Fitting a nanobody to HpaR

How does a binder hold on to a surface where oily and charged side chains sit side by side? That is the problem at this site on HpaR, the homoprotocatechuate degradation operon regulator from Rhodospirillales. Covering the nonpolar groups is favorable, but a polar group that loses its water needs a new partner. The structures and binding effects we discuss are all computed, and only experiments could confirm them.

Our target is: MNPENKFETNINRELRDFSRSLPMILLRTREIMMEKFRPNLRKYDLTDQQWRVLRALFDHGAKDLGELSDLCCILKPSITRIIRSMEKRDLVAKNADVSDNRRTIVSIMPRGEKLVVRIGPNSEKIYQEMTAAFGESELEDLYNKLDALEKKLGNREAT

Our starting nanobody is: QVQLQESGGGLVQAGGSLTLSCAVSGLTDSLIFMGWFRQAPGKEREFVAAIRLFVGKTYYTDSVKGRFTISRDNAKNTVFLQMNSLKPEDTAVYYCAAVRYGRGGGAPPESEYEYWGQGTQVTVSS

Structure prediction before any mutation:
Amino acid sequence: MNPENKFETNINRELRDFSRSLPMILLRTREIMMEKFRPNLRKYDLTDQQWRVLRALFDHGAKDLGELSDLCCILKPSITRIIRSMEKRDLVAKNADVSDNRRTIVSIMPRGEKLVVRIGPNSEKIYQEMTAAFGESELEDLYNKLDALEKKLGNREAT
Amino acid sequence: QVQLQESGGGLVQAGGSLTLSCAVSGLTDSLIFMGWFRQAPGKEREFVAAIRLFVGKTYYTDSVKGRFTISRDNAKNTVFLQMNSLKPEDTAVYYCAAVRYGRGGGAPPESEYEYWGQGTQVTVSS
Repeated sequence: MNPENKFETNINRELRDFSRSLPMILLRTREIMMEKFRPNLRKYDLTDQQWRVLRALFDHGAKDLGELSDLCCILKPSITRIIRSMEKRDLVAKNADVSDNRRTIVSIMPRGEKLVVRIGPNSEKIYQEMTAAFGESELEDLYNKLDALEKKLGNREAT
Repeated sequence: QVQLQESGGGLVQAGGSLTLSCAVSGLTDSLIFMGWFRQAPGKEREFVAAIRLFVGKTYYTDSVKGRFTISRDNAKNTVFLQMNSLKPEDTAVYYCAAVRYGRGGGAPPESEYEYWGQGTQVTVSS
């Protein structure tokens, strides 16, 4: 296959408009939503990624770094740096796995629990406002469509 | 390092009430869960109730739901078990337990609790 010939042909006729890039649509929509949450997180000196880590540990209990990387959609080198920063603030703690000393288990600390309890109600108010603006039925349909898309794109037989 | 001391046990007639207390002493609070377990003579220790300290969510074994209430004081150093409508089958040594974190989203199983009190006897006479 000659990529240069295919590339020239596709650009002239078949390249979708940038406004139809679904990854960009999703990214822009996510950023619009996060603009509503960031002021509340900023009050507590939390980044979006730190908040995701706190919520994952709060909801699911202690996790190793690989599990956190997957749950939070944060690359493993970045999750390591983020955990180190949060540990300095006593939001999380690292522990050696009792059964395997090479594994690091990350757990939420009382200070981190208190932040989730403090921030959570304001986050739920923001969700309520978004639901009212978009429509409860429309939002539920969106959840279902995103779930279906994720499963179909991620459920390829071989890696 | 963390020490737990139960109190409030004793003898009570069926239908009566007791309040157990668990005082936490020692070092730095890193605890996320505290709970109550009980062991009747000749039986395995069993879960009774747990509380997620800073959230306030409570968990109960089925046989005590509606009769027992776990709570903590605002000072964060004492957890209580209010036991109402006591039955002879509630007779047991009651143990307070605590843990820094769970590995799941619910109350930690007995094997995950790191710190244990020495127990307090509750005897319910018919």

Numbering is sequential along each chain, without an antibody scheme, and residues are the binder's unless I assign them to the target.

In the starting model, I32 in CDR1 rests against target P110 and E113, both in a helix. In CDR2, R52 lies against target F58, hydrogen-bonds to its backbone and forms a salt bridge with target E113. Nearby, F54 covers target P110 and K114, and V55 meets target F58. In CDR3, R100 hydrogen-bonds to target N95, Y101 leans on target A62 and S107, and G102 makes a backbone-to-backbone hydrogen bond with target A62. This design is our first running best.

1. We begin with S30T in CDR1 and R103Y in CDR3, and get a large predicted loss. In the running best, S30 grazes target M109 and P110, while R103 skims the target's H60 to K63 loop, D97 and I105. The variant has no reliable placement, so there are no new contacts to explain why. We keep the starting design.

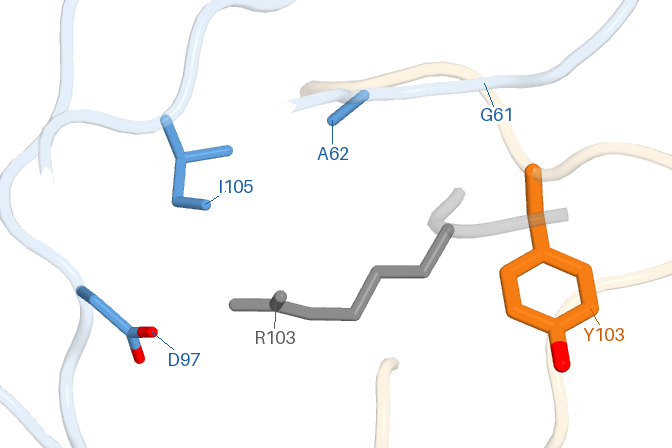
R103Y is overlaid on the earlier pose, with the old side chain gray, the new one orange, and target G61, A62, D97 and I105 blue. The close-ups each come from a single predicted structure, whose polar contacts are dashed; a bond that most other predictions lack is treated as absent in the text.

2. With L31V in CDR1 and G105M in CDR3, predicted affinity is much lower. L31 only brushes target P110, and G105 target D59 and H60, yet the variant finds no convincing binding position. Glycine may offer room or a backbone shape that methionine cannot, although either edit could be responsible.

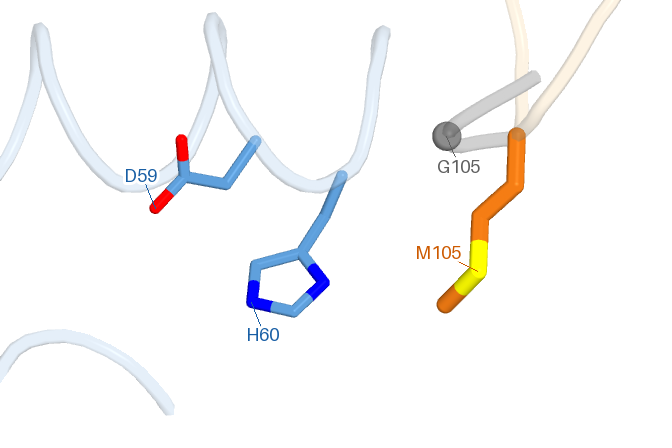
G105M is shown beside target D59 and H60.

3. Next come D29N in CDR1 and G102P and A107P in CDR3, and the modelled interface improves. N29 lightly touches target M109 as well as P110. P102 keeps the backbone bond to target A62, and position 107 still has no lasting contact. R100 actually loses its bond to target N95, and Y101 its packing on target A62, so contacts do not explain the gain. Perhaps the prolines steady CDR3 in a suitable shape. All three edits enter the running best.

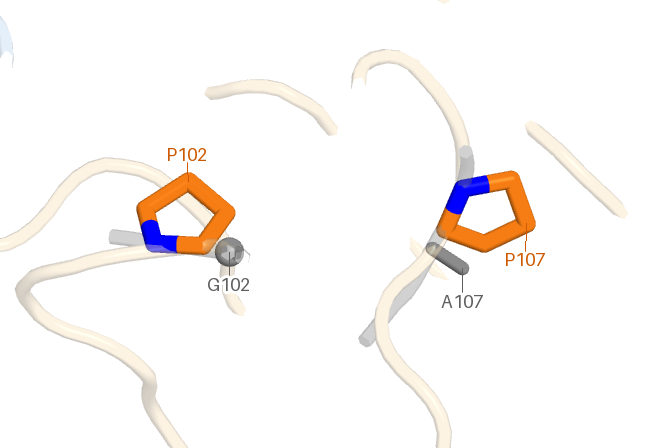
G102P and A107P are shown, with no target residue close enough to draw.

4. Pairing L31P in CDR1 with V55I in CDR2 brings a steep predicted loss. V55 sits against target F58 and V117, and L31 at the edge of target P110; after editing, no dependable pose remains. Isoleucine may crowd that nonpolar patch, or proline may distort CDR1. Neither is kept.

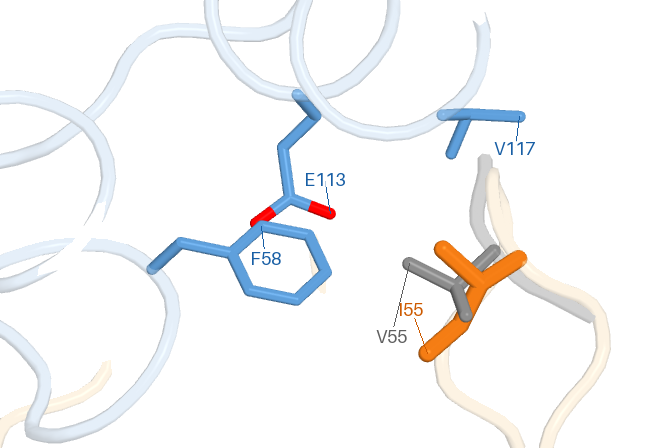
V55I appears with target F58, E113 and V117.

5. This variant combines F54Y in CDR2 with P102Q and R103M in CDR3, and predicted affinity is lower. Y54 retains target P110 and K114 but gives up packing on target E113. Q102 preserves the backbone bond, and Y101 regains target A62. M103, skimming the target loop, removes a positive charge that lay near the target's own R103. Much of that sounds helpful, so losing proline's rigidity is one possible cause. The running best stands.

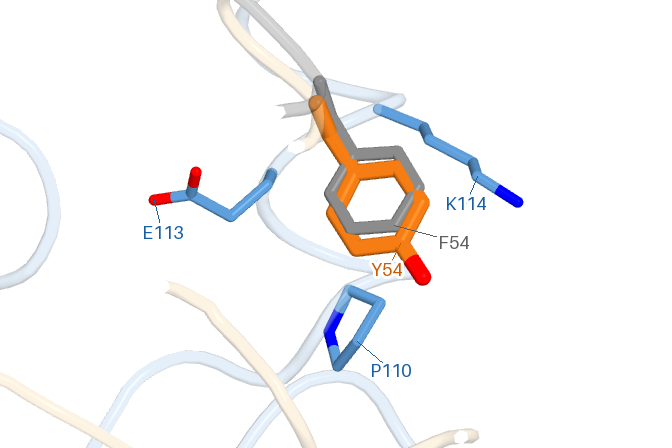
F54Y is shown with target P110, E113 and K114.

6. With N29W in CDR1 and Y101H in CDR3, the modelled interface deteriorates sharply. Y101 lies across the target's strand residues N95 and S107, while N29 is peripheral. The variant cannot be placed with confidence. Histidine may cover those strands less well, or tryptophan may be too bulky, and we keep neither.

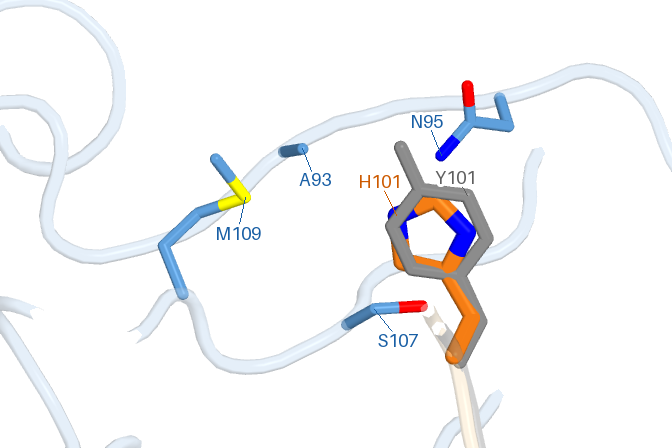
Y101H is overlaid on the earlier pose near target A93, N95, S107 and M109.

7. What about N29S in CDR1 with P102G in CDR3? The predicted loss is large. We start from a light touch on target M109 and P110 and a backbone bond to target A62, and end without a credible pose. Glycine makes that same bond in the starting design, so added flexibility may be only part of the explanation. P102 stays.

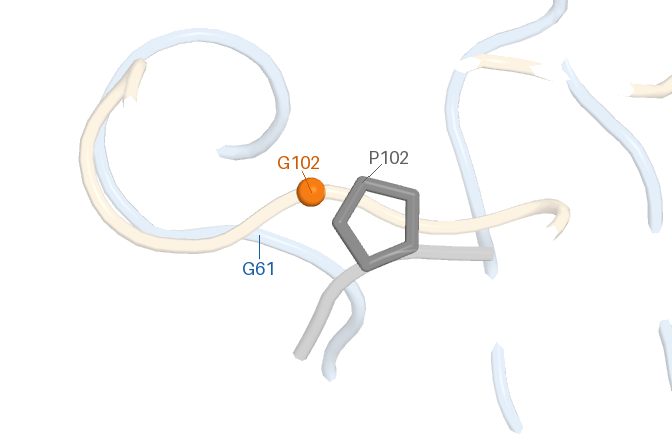
P102G is shown next to target G61.

8. Now S30K, R52Q and Y101N change all three loops, and predicted affinity is far lower. Neutral glutamine cannot reproduce R52's salt bridge to target E113, and asparagine has no ring to lay over target N95 and S107. Either could explain why no trustworthy pose emerges, as could the lysine near target M109 and P110. All are discarded.

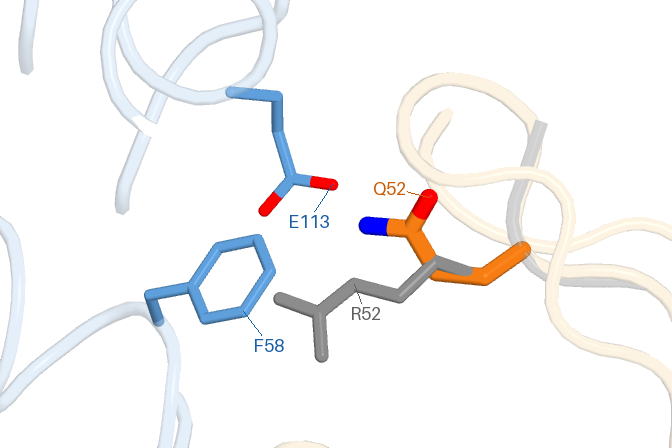
R52Q is laid onto the earlier pose beside target F58 and E113.

9. R52Y in CDR2, with Y101T and G105H in CDR3, gives a heavy predicted loss. Tyrosine might in principle pack on target F58, but it offers target E113 no opposite charge. Threonine shrinks the side chain facing the target strands, and histidine adds bulk where G105 skirts target F58 to G61. With the binding position uncertain, we cannot separate these effects.

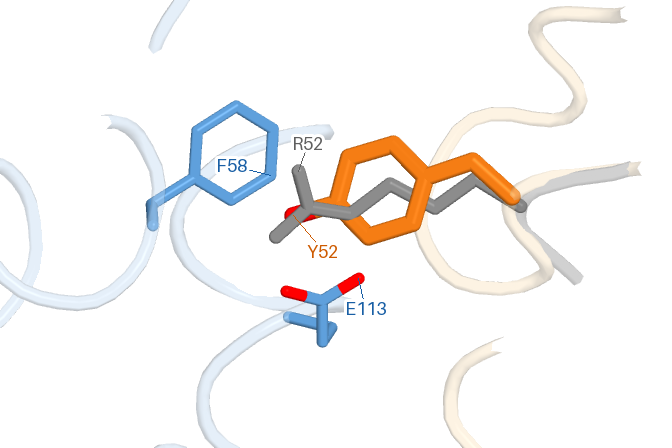
R52Y is overlaid on the earlier pose with target F58 and E113.

10. Take N29Q and L31F in CDR1 with Y101D in CDR3, and the modelled interface deteriorates badly. No clear pose survives. The CDR1 positions make only glancing contacts beforehand, whereas aspartate replaces a ring resting on target N95 and S107 with a short, charged group that prefers water. That makes Y101D a suspect, though an unproven one.

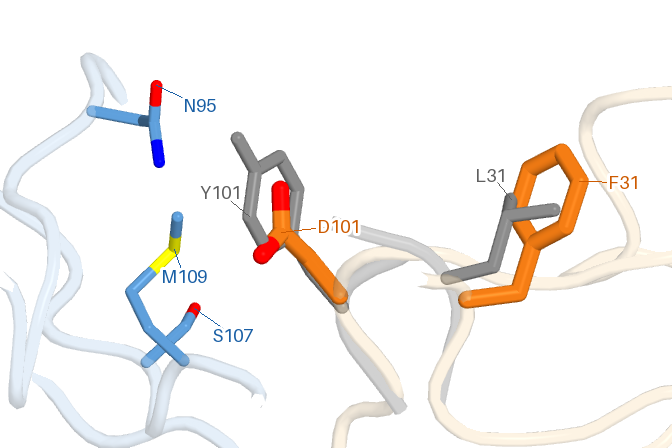
Y101D and L31F are laid onto the earlier pose with target N95, S107 and M109.

11. Predicted affinity is much lower for S30R in CDR1 with P102K in CDR3. Two long, positive side chains replace a serine grazing target M109 and P110 and a proline bonded to target A62. The variant has no reliable fit, possibly through crowding or a looser CDR3. The running best is unchanged.

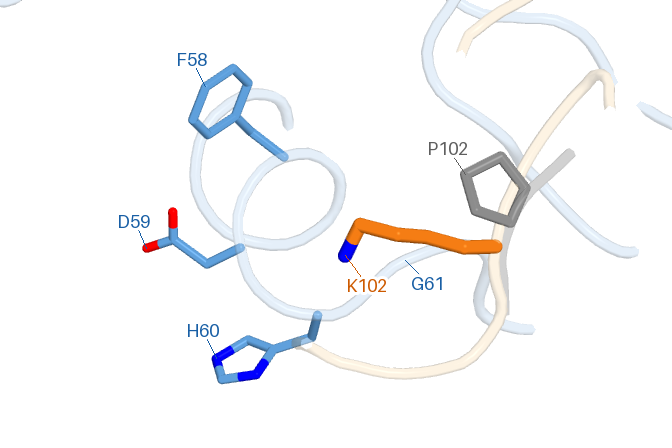
P102K appears alongside target F58, D59, H60 and G61.

12. S30K in CDR1 joins Y101R and G105H in CDR3, for a large predicted loss. Positions 30 and 105 previously just reach the target, while Y101 packs on its strands. No new contacts can be trusted, but arginine may be a poor substitute for an aromatic ring despite its size. We stay with variant 3.

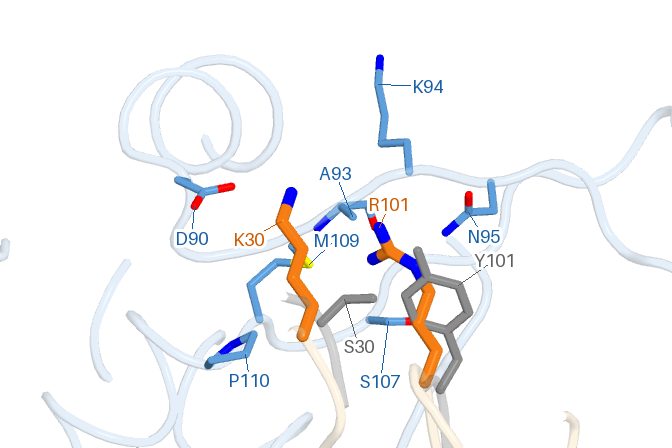
Y101R and S30K are overlaid on the earlier pose, with target residues including N95, S107, M109 and P110.

13. F54Y in CDR2 with R103Q in CDR3 gives a predicted gain. Y54 again packs on target P110 and K114 without target E113. Neutral Q103 brushes the target's H60 to K63 loop and plausibly relieves repulsion from target R103. Variants 1 and 5 also remove that charge, so removal alone guarantees nothing, and neither edit earns separate credit. Both join the running best.

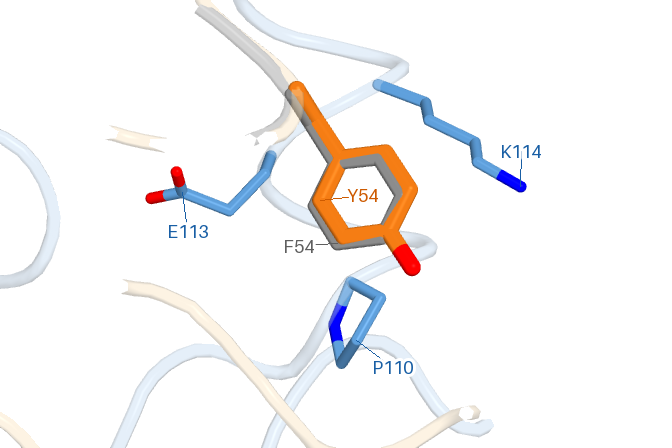
F54Y is seen against target P110, E113 and K114.

14. With N29F, R52V and Y101G, one in each loop, the modelled interface deteriorates severely. Valine cannot form the salt bridge to target E113, glycine leaves nothing to cover target N95 and S107, and phenylalanine enlarges a position near target P110. The missing side-chain interactions probably contribute to the lack of a convincing pose. None of these edits is retained.

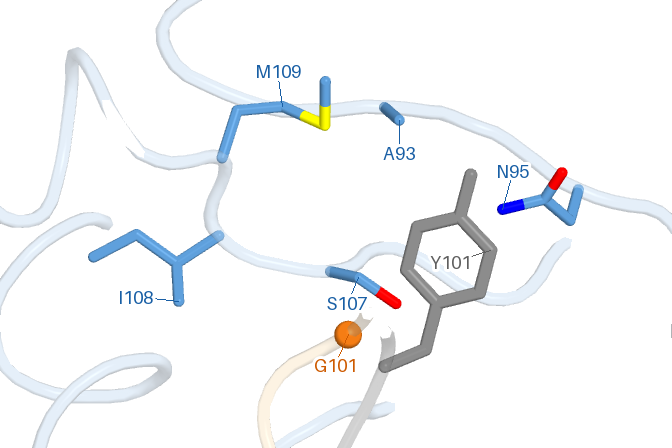
Y101G is laid onto the earlier pose near target A93, N95, S107, I108 and M109.

15. For L31F alone, in CDR1, predicted affinity is higher. Phenylalanine, like leucine, only grazes target P110, so the contacts leave the gain unexplained. Still, we can credit this edit, which suggests that its companions drive the loss in variant 10. It enters the running best.

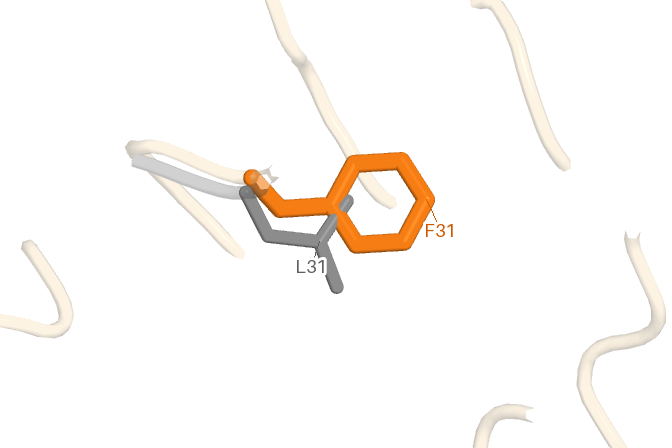
L31F is shown, with no target residue near enough to draw.

The best design overall is variant 15, carrying D29N, L31F, F54Y, G102P, R103Q and A107P. It represents a large predicted gain over the start, although its modelled interface is only moderately certain.

Its sequence is: QVQLQESGGGLVQAGGSLTLSCAVSGLTNSFIFMGWFRQAPGKEREFVAAIRLYVGKTYYTDSVKGRFTISRDNAKNTVFLQMNSLKPEDTAVYYCAAVRYPQGGGPPPESEYEYWGQGTQVTVSS

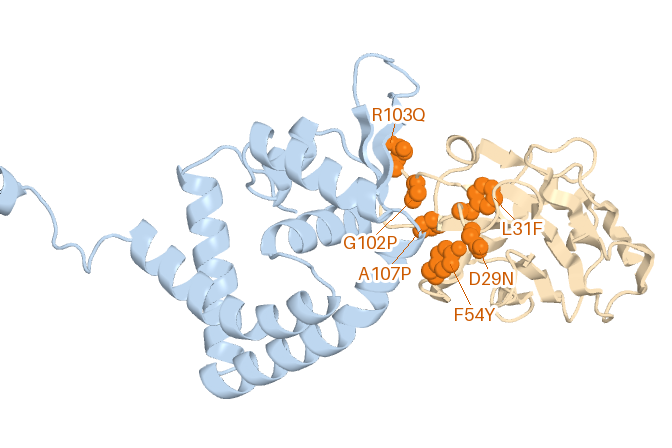
The final complex shows the target in pale blue and the binder in pale orange, with side chains changed from the start as orange spheres.

So what does this target want? At its helices, the predictions favor arginine at binder position 52, reaching both target F58 and E113. Around it they favor nonpolar I32 on target P110 and E113, compact V55 on target F58 and V117, and an aromatic ring at 54 over target P110 and K114. In CDR3, they favor tyrosine at 101 across target N95 and S107, proline at 102 with its backbone bonded to target A62, and neutral glutamine at 103. At the rim, they prefer phenylalanine to leucine at 31, the only preference tested alone.

The predictions argue against replacing R52, Y101 or P102, or enlarging S30 or G105, although each of those warnings rests on variants with several edits.